The binder covers a face of a pyridoxamine 5'-phosphate oxidase family protein from Mycobacteriaceae, made of β-strands and neighbouring loops, including the C-terminal tail. Hydrophobic side chains mingle there with charged ones.

Target: MSAESQPVSILPESECWRLLDSVALGRLVTCAGGQPEIFPVNFAVQDRTVLFRTAAGTKLTSAAISNQVLFEADAHTATEGWSVVVKGVARTVHGDDELEKAAGAQLFSWTATTKQHFVRIRPDRVTGRRFGFVA

Starting binder: RRRRLRIRGRITGDVVEVELEFRERLARLVEDVDDLEDIVHIYSFLRIQSAGFGLSVRERFEFFEASLELVRFLFEAYESGFSDRELVLEFESR

Modelled complex:
Amino acid sequence: MSAESQPVSILPESECWRLLDSVALGRLVTCAGGQPEIFPVNFAVQDRTVLFRTAAGTKLTSAAISNQVLFEADAHTATEGWSVVVKGVARTVHGDDELEKAAGAQLFSWTATTKQHFVRIRPDRVTGRRFGFVA
Amino acid sequence: RRRRLRIRGRITGDVVEVELEFRERLARLVEDVDDLEDIVHIYSFLRIQSAGFGLSVRERFEFFEASLELVRFLFEAYESGFSDRELVLEFESR
Repeated sequence: MSAESQPVSILPESECWRLLDSVALGRLVTCAGGQPEIFPVNFAVQDRTVLFRTAAGTKLTSAAISNQVLFEADAHTATEGWSVVVKGVARTVHGDDELEKAAGAQLFSWTATTKQHFVRIRPDRVTGRRFGFVA
Repeated sequence: RRRRLRIRGRITGDVVEVELEFRERLARLVEDVDDLEDIVHIYSFLRIQSAGFGLSVRERFEFFEASLELVRFLFEAYESGFSDRELVLEFESR
């Protein structure tokens, strides 16, 4: 039996970033106008920021850009799971150097006909949890 | 102040029986909520733990809806700035 098996434990920040880098799908949580909403997003980690694309004119874009948001990703094995939440302000990426850096991320493309922007969340806070499975 | 939560998902009676340990873990997470990040972690916990329940497609929808309802209640309570600033979710034990 593992001596450190616990139902819920706290993850250090460095582990949070490593775990985020291991998955490609997460959820953006917005609270614009006091209305919480959750949007699935394909994302990448760059320099301890969260990067994703969004299309102009969507509810996601209007609720997220220039606002405080939460970003969450999770995964699990047969015996445990983890979740990481990043709190920060979501901003559109501007400038040739920053756009080139963002374009180097391995983000999935979906529709090619919709104008899209890169959006970066610079973290104010990162929290992580590890959960043991209930038998 | 306390609010009751029932997580139901048994398909044959529209209720899923969840383990006592799951309910206790969820209750502790809810009692420890200090900020919005904690609420989002509760949503993740619900998603992760339900993967281990062996739920049918219908049961997954029911569990998902109950989970979102819980998360929505927690967000609204946090964002509304409770007059007494206390919200404790209480689970009925068996």

All structures and binding outcomes here are computed rather than measured. Each candidate mutates the baseline, the best binder so far.

Q: Is predicted binding impaired by Ile48→Tyr + Leu68→Ala?

A: Yes, impaired, and no reliable pose emerges. Ile48, in the binder's second helix, nestles against target Asp74, Gly81, Trp82, Phe131 and Phe133, where tyrosine may be too bulky. Leu68 only grazes target Ile38, though shortening it could also matter.

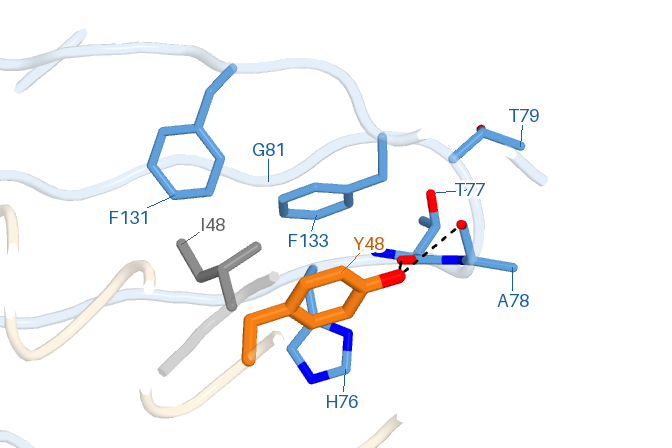
Ile48→Tyr near target His76, Phe131 and Phe133, with the old side chain gray, the new one orange and target residues blue. Dashes in these pictures mark polar contacts in a single prediction; the text follows the consensus of the predictions, so the two can differ.

Q: Is the Arg25→Tyr + Glu37→Tyr variant expected to bind worse?

A: Yes, worse, with its placement uncertain. Arg25, in the first helix, hydrogen-bonds to the backbone of target Gly132, and Glu37, in the second, forms a salt bridge with target Arg125. Tyrosine lacks the charge for that bridge.

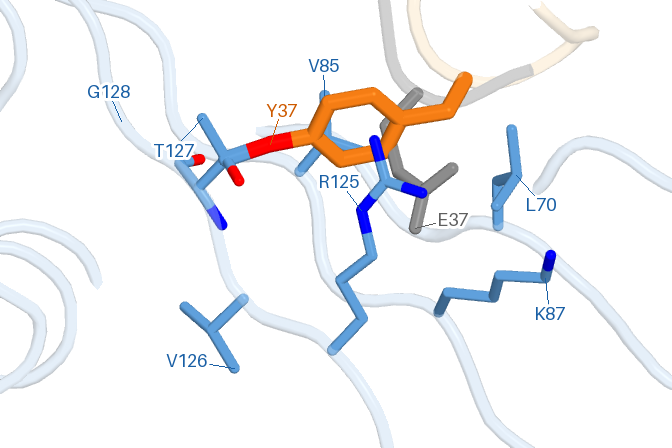
Glu37→Tyr beside target Val85, Lys87 and Arg125.

Q: Could Tyr43→Leu + Ile48→Thr + Ala51→Asp + Phe75→Ala boost predicted affinity?

A: No, it likely reduces binding, and the pose is unresolved. In the baseline, Tyr43 rests on target Ile38, Ala51 on His76, and Phe75 on Val29 and Pro36. Smaller or more polar replacements here and at position 48 probably erode hydrophobic packing.

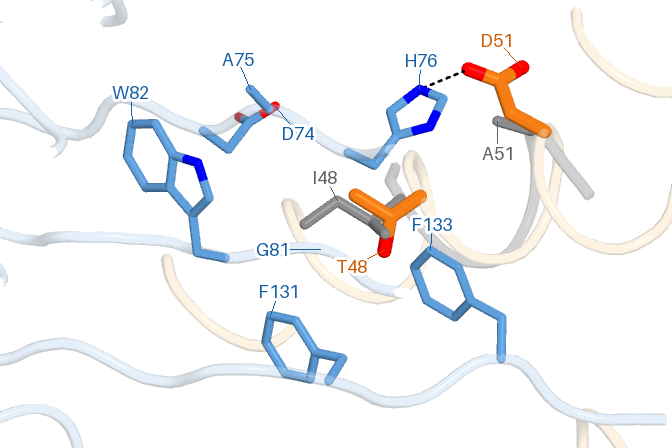
Ile48→Thr + Ala51→Asp near target Asp74, His76 and Phe133.

Q: Do Arg28→Leu + Asp35→Glu impair modelled binding?

A: Yes, and the complex becomes uncertain. Arg28 merely brushes target Pro7, while Asp35, in a binder loop, pairs with target Arg125. Glutamate keeps the charge but reaches farther, so geometry may matter, although the leucine could equally be responsible.

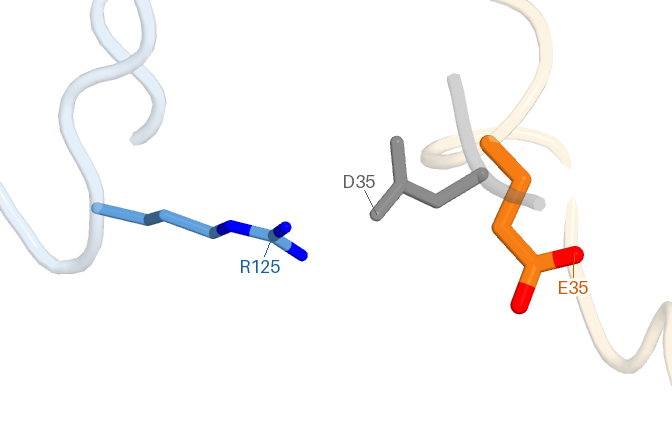
Asp35→Glu, overlaid on the baseline pose, beside target Arg125.

Q: Is the Asp34→Arg + Val57→Arg variant predicted to bind worse?

A: No, far better, and it becomes the baseline. Neither position, in a loop and the third helix respectively, steadily touches the target before or after. Binder Arg72 gains contact with target Pro36 and Ile48 loses target Trp82, which hardly explains so large a gain.

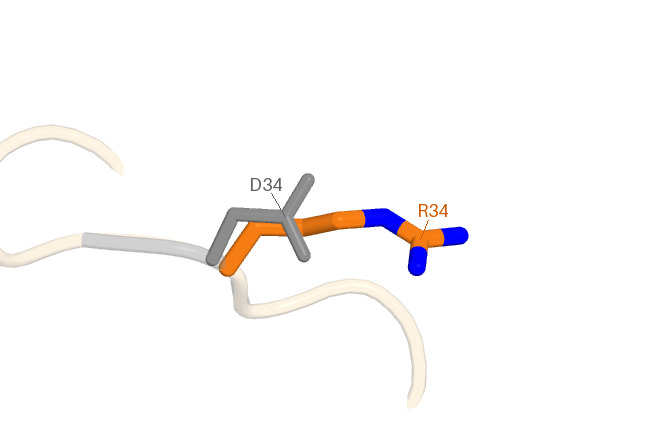
Asp34→Arg, with no target residue close enough to draw.

Q: Could Thr12→Val + Phe75→Tyr strengthen predicted binding?

A: No, it likely weakens it. Position 12 stays clear of the target. Phe75 touches target Cys31 and Pro36, but tyrosine keeps only Pro36, perhaps because its hydroxyl fits poorly. Binder Ser44 also loses its hydrogen bond to target Ser83, and Arg72 leaves target Pro36, although Ile48 gains target His76.

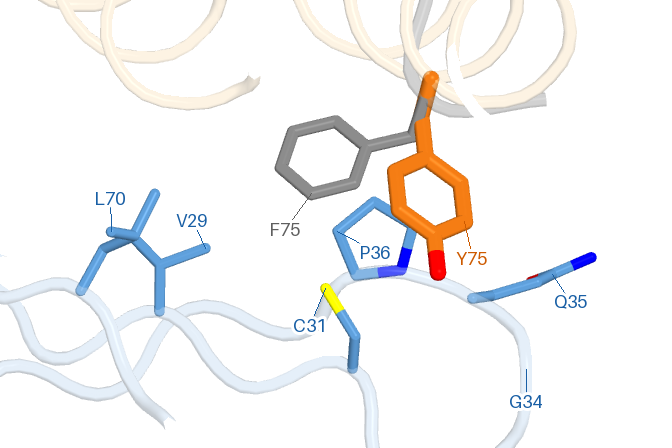
Phe75→Tyr near target Val29, Cys31 and Pro36.

Q: Is computed binding impaired by Arg47→Glu + Gly52→Leu?

A: Yes, severely, leaving no dependable pose. Arg47 lies against target Arg27, a like charge, but forms a salt bridge with target Asp74. Glutamate would trade that bridge for repulsion. Leucine adds bulk where Gly52 has no steady contact and might crowd the helix.

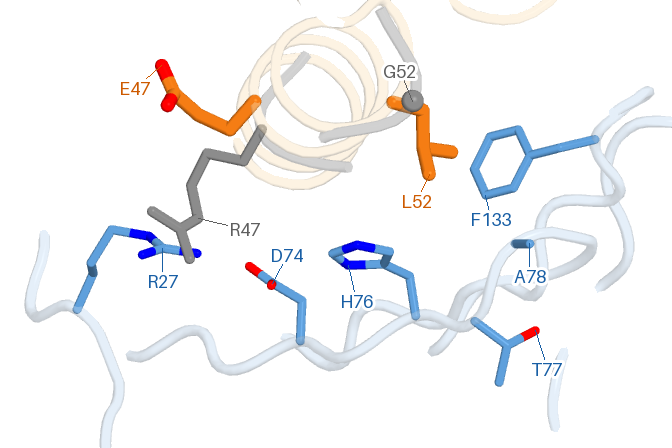
Arg47→Glu + Gly52→Leu near target Arg27, Asp74 and His76.

Q: Should we expect the Ile48→Gly + Gln49→Thr variant to bind worse?

A: Yes, far worse, with no settled placement. Glycine removes the side chain lying against target Phe131 and Phe133 and tends to loosen helices. Threonine may be too short to repeat Gln49's hydrogen bond to the backbone of target Val134.

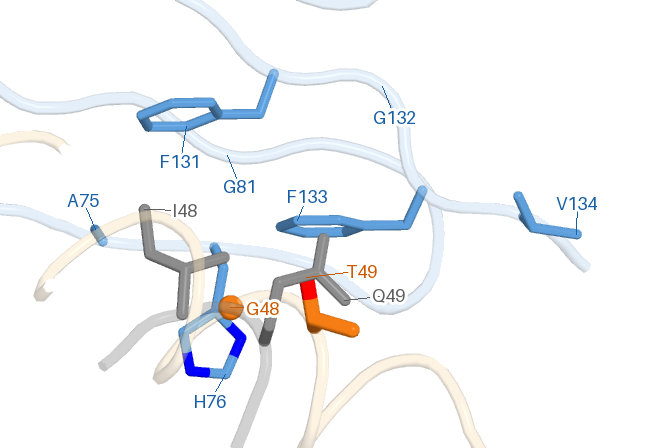
Ile48→Gly + Gln49→Thr near target Phe131, Phe133 and Val134.

Q: Could Glu19→Asn + Ser83→Val boost predicted affinity?

A: Yes, it likely boosts binding, and both mutations join the baseline. These binder loop positions make no steady target contact in either form, so contacts leave the gain unexplained. Binder Arg72 lets go of target Pro36, suggesting that contact is dispensable.

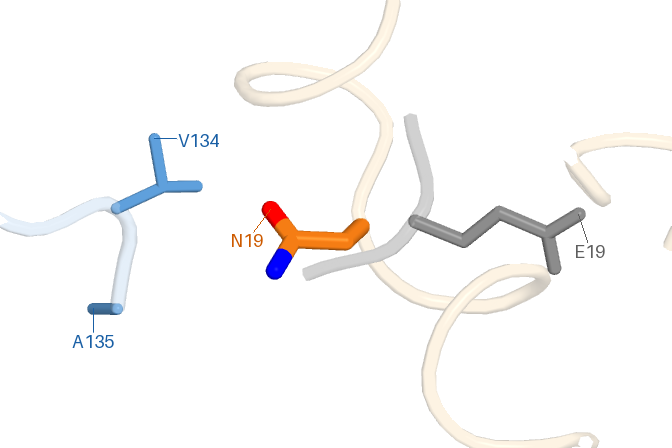
Glu19→Asn near target Val134 and Ala135.

Q: Is predicted binding impaired by Phe22→Leu + Asp32→Asn + Glu37→Asp + Val71→Phe?

A: Not at all; it's enhanced, giving a new baseline. Leu22 settles on target Val134, which phenylalanine only skims. Phe71 reaches from the third helix to target Val29, Pro36 and Ile38, a hydrophobic patch that valine misses, while Phe75 gives up Val29.

The shorter Asp37 keeps the bridge to target Arg125 but leaves Leu70 and Lys87. Binder Leu36 now covers Leu70, and Asp35 pairs with Lys87. Position 32 remains out of contact. Fuller packing and the added bridge plausibly help, but no mutation can be credited alone.

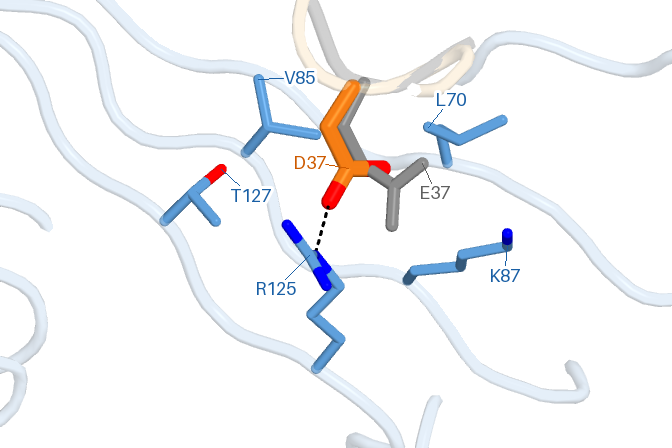
Glu37→Asp beside target Val85, Lys87 and Arg125.

Q: Is the Asp35→Tyr + Tyr43→Leu + Ser44→His + Phe75→Gln variant predicted to bind worse?

A: Yes, much worse, and its position is unclear. Tyrosine cannot replace Asp35's bridges to target Lys87 and Arg125. Histidine may crowd the spot where little Ser44 hydrogen-bonds to target Glu72 and Ser83. The other mutations remove aromatic rings from target Ile38, Cys31 and Pro36.

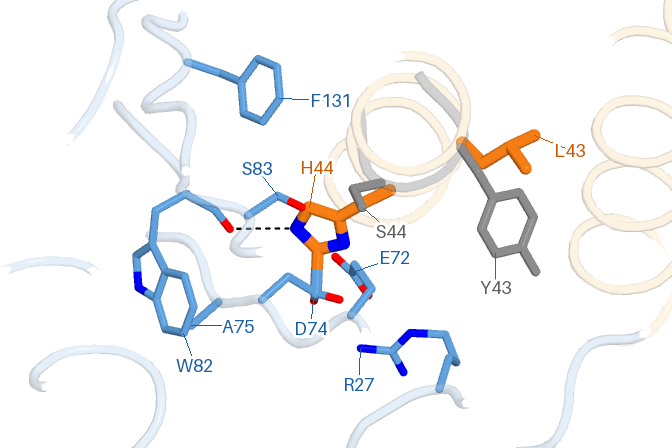
Tyr43→Leu + Ser44→His near target Arg27, Glu72 and Ser83.

Q: Could Glu21→Arg + Leu22→Phe improve modelled binding?

A: No, it likely reduces binding sharply, with no trustworthy pose. Both baseline residues lean on target Val134, and Glu21 hydrogen-bonds to the backbone of target Ala135. Reversing its charge may disrupt that bond, while phenylalanine restores a residue that previously made only glancing contact.

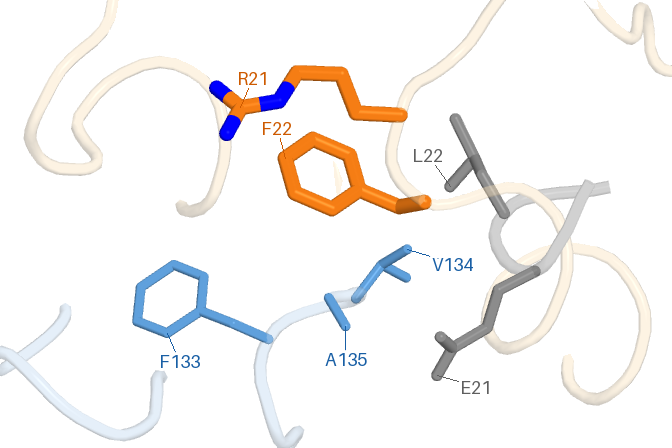
Glu21→Arg + Leu22→Phe, overlaid on the baseline pose, beside target Phe133, Val134 and Ala135.

Q: Do Glu21→Arg + Leu29→Ser + Ser44→Ala + Ile48→Val impair predicted binding?

A: Yes, greatly, and no convincing complex forms. Besides repeating the charge reversal, this candidate removes Ser44's hydrogen-bonding hydroxyl and shrinks Leu29 and Ile48, which both cover target Phe131. Any of these could contribute.

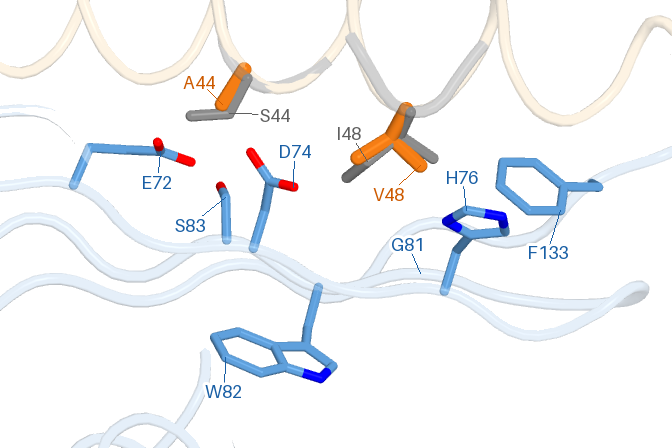
Ser44→Ala + Ile48→Val near target Glu72, Ser83 and Phe133.

Q: Is the Tyr43→Val + Ile48→Phe variant expected to bind worse?

A: Yes, far worse, without a reliable pose. Valine may fall short of target Ile38, and phenylalanine may overfill Ile48's niche. Both larger and smaller replacements at 48 accompany losses, suggesting a close fit, though none is tested alone.

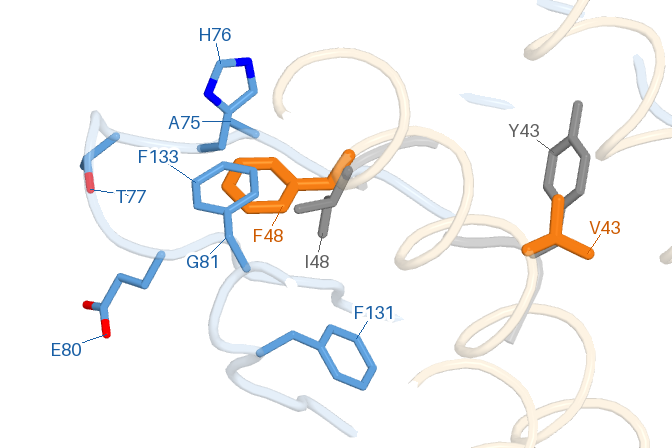
Tyr43→Val + Ile48→Phe, overlaid on the baseline pose, with target His76, Phe131 and Phe133.

Q: Could Leu22→Phe + Phe45→Trp raise predicted affinity?

A: No, binding likely stays level, and the baseline stands. Tryptophan keeps Phe45's contact with target Phe131 and adds Val134. Meanwhile Phe22 only skims Val134 and binder Leu29 loses Phe131, so gains and losses may cancel. Tolerance of Phe22 here hints that Glu21→Arg is the costlier half of their earlier pairing.

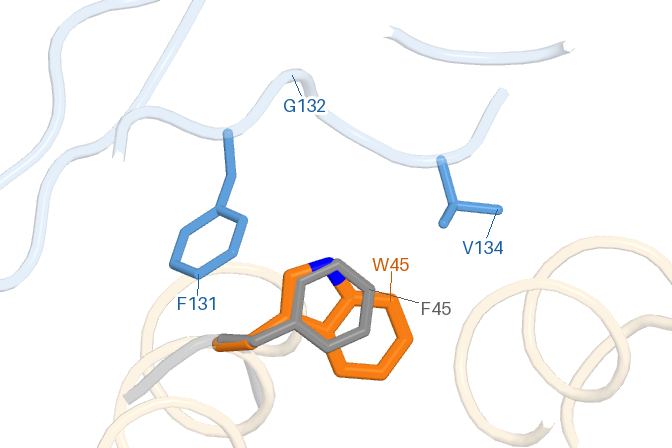
Phe45→Trp beside target Phe131, Gly132 and Val134.

Q: Is computed binding impaired by His41→Thr + Phe45→Ile?

A: Yes, heavily, and the pose is lost. His41 hydrogen-bonds to target Ser83 and Thr127 and lies across Val84, Val85, Gly128 and Arg129. Threonine probably cannot span these strands, and isoleucine removes the ring that meets target Phe131.

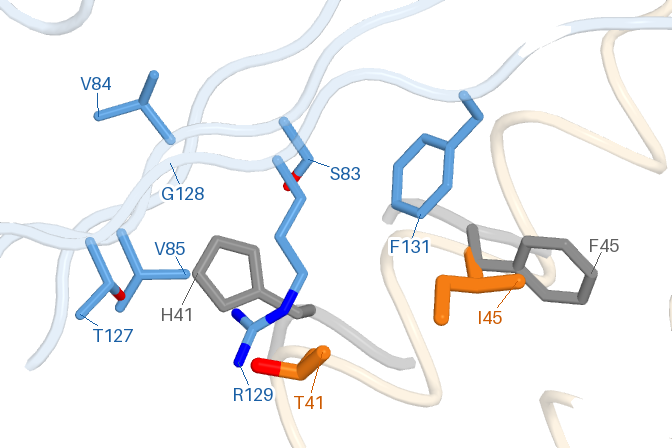
His41→Thr + Phe45→Ile near target Ser83, Thr127 and Phe131.

The best design carries Glu19→Asn + Phe22→Leu + Asp32→Asn + Asp34→Arg + Glu37→Asp + Val57→Arg + Val71→Phe + Ser83→Val. It is predicted to bind far better than the start, with a confidently modelled interface.

Final binder: RRRRLRIRGRITGDVVEVNLELRERLARLVENVRDLDDIVHIYSFLRIQSAGFGLSRRERFEFFEASLELFRFLFEAYESGFVDRELVLEFESR

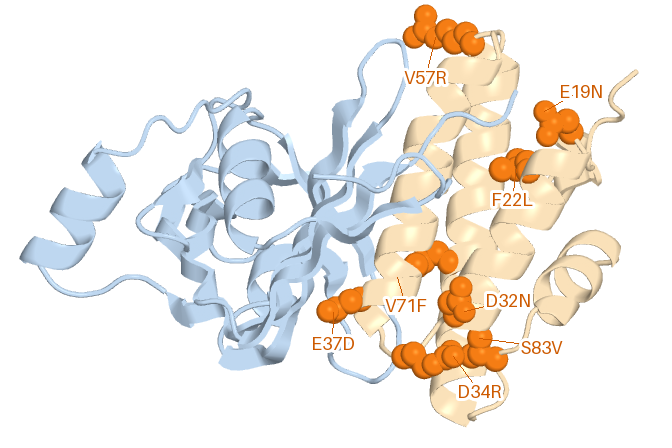
The whole final complex, with the target pale blue, the binder pale orange and side chains that differ from the start as orange spheres.

The predictions favor a second helix that matches the target's strands closely. It needs acids at 37 and 38, helped by loop residue Asp35, facing target Lys87, Arg125 and Arg129, and Arg47 facing target Asp74. His41 and small Ser44 supply central hydrogen bonds. Val40 and Tyr43 provide packing, along with an aromatic at 45 and isoleucine at 48 against target Phe131.

At the edges, they favor Glu21, Leu22 and Gln49 along the target's tail, and phenylalanines at 71 and 75 around target Pro36. Changes outside the interface can help too, for reasons the contacts do not reveal. Since mutations always come in groups, the cautions are inferences: avoid reversing charges at 21 or 47, removing the acids, resizing 41, 44 or 48, or making the hydrophobic contacts polar.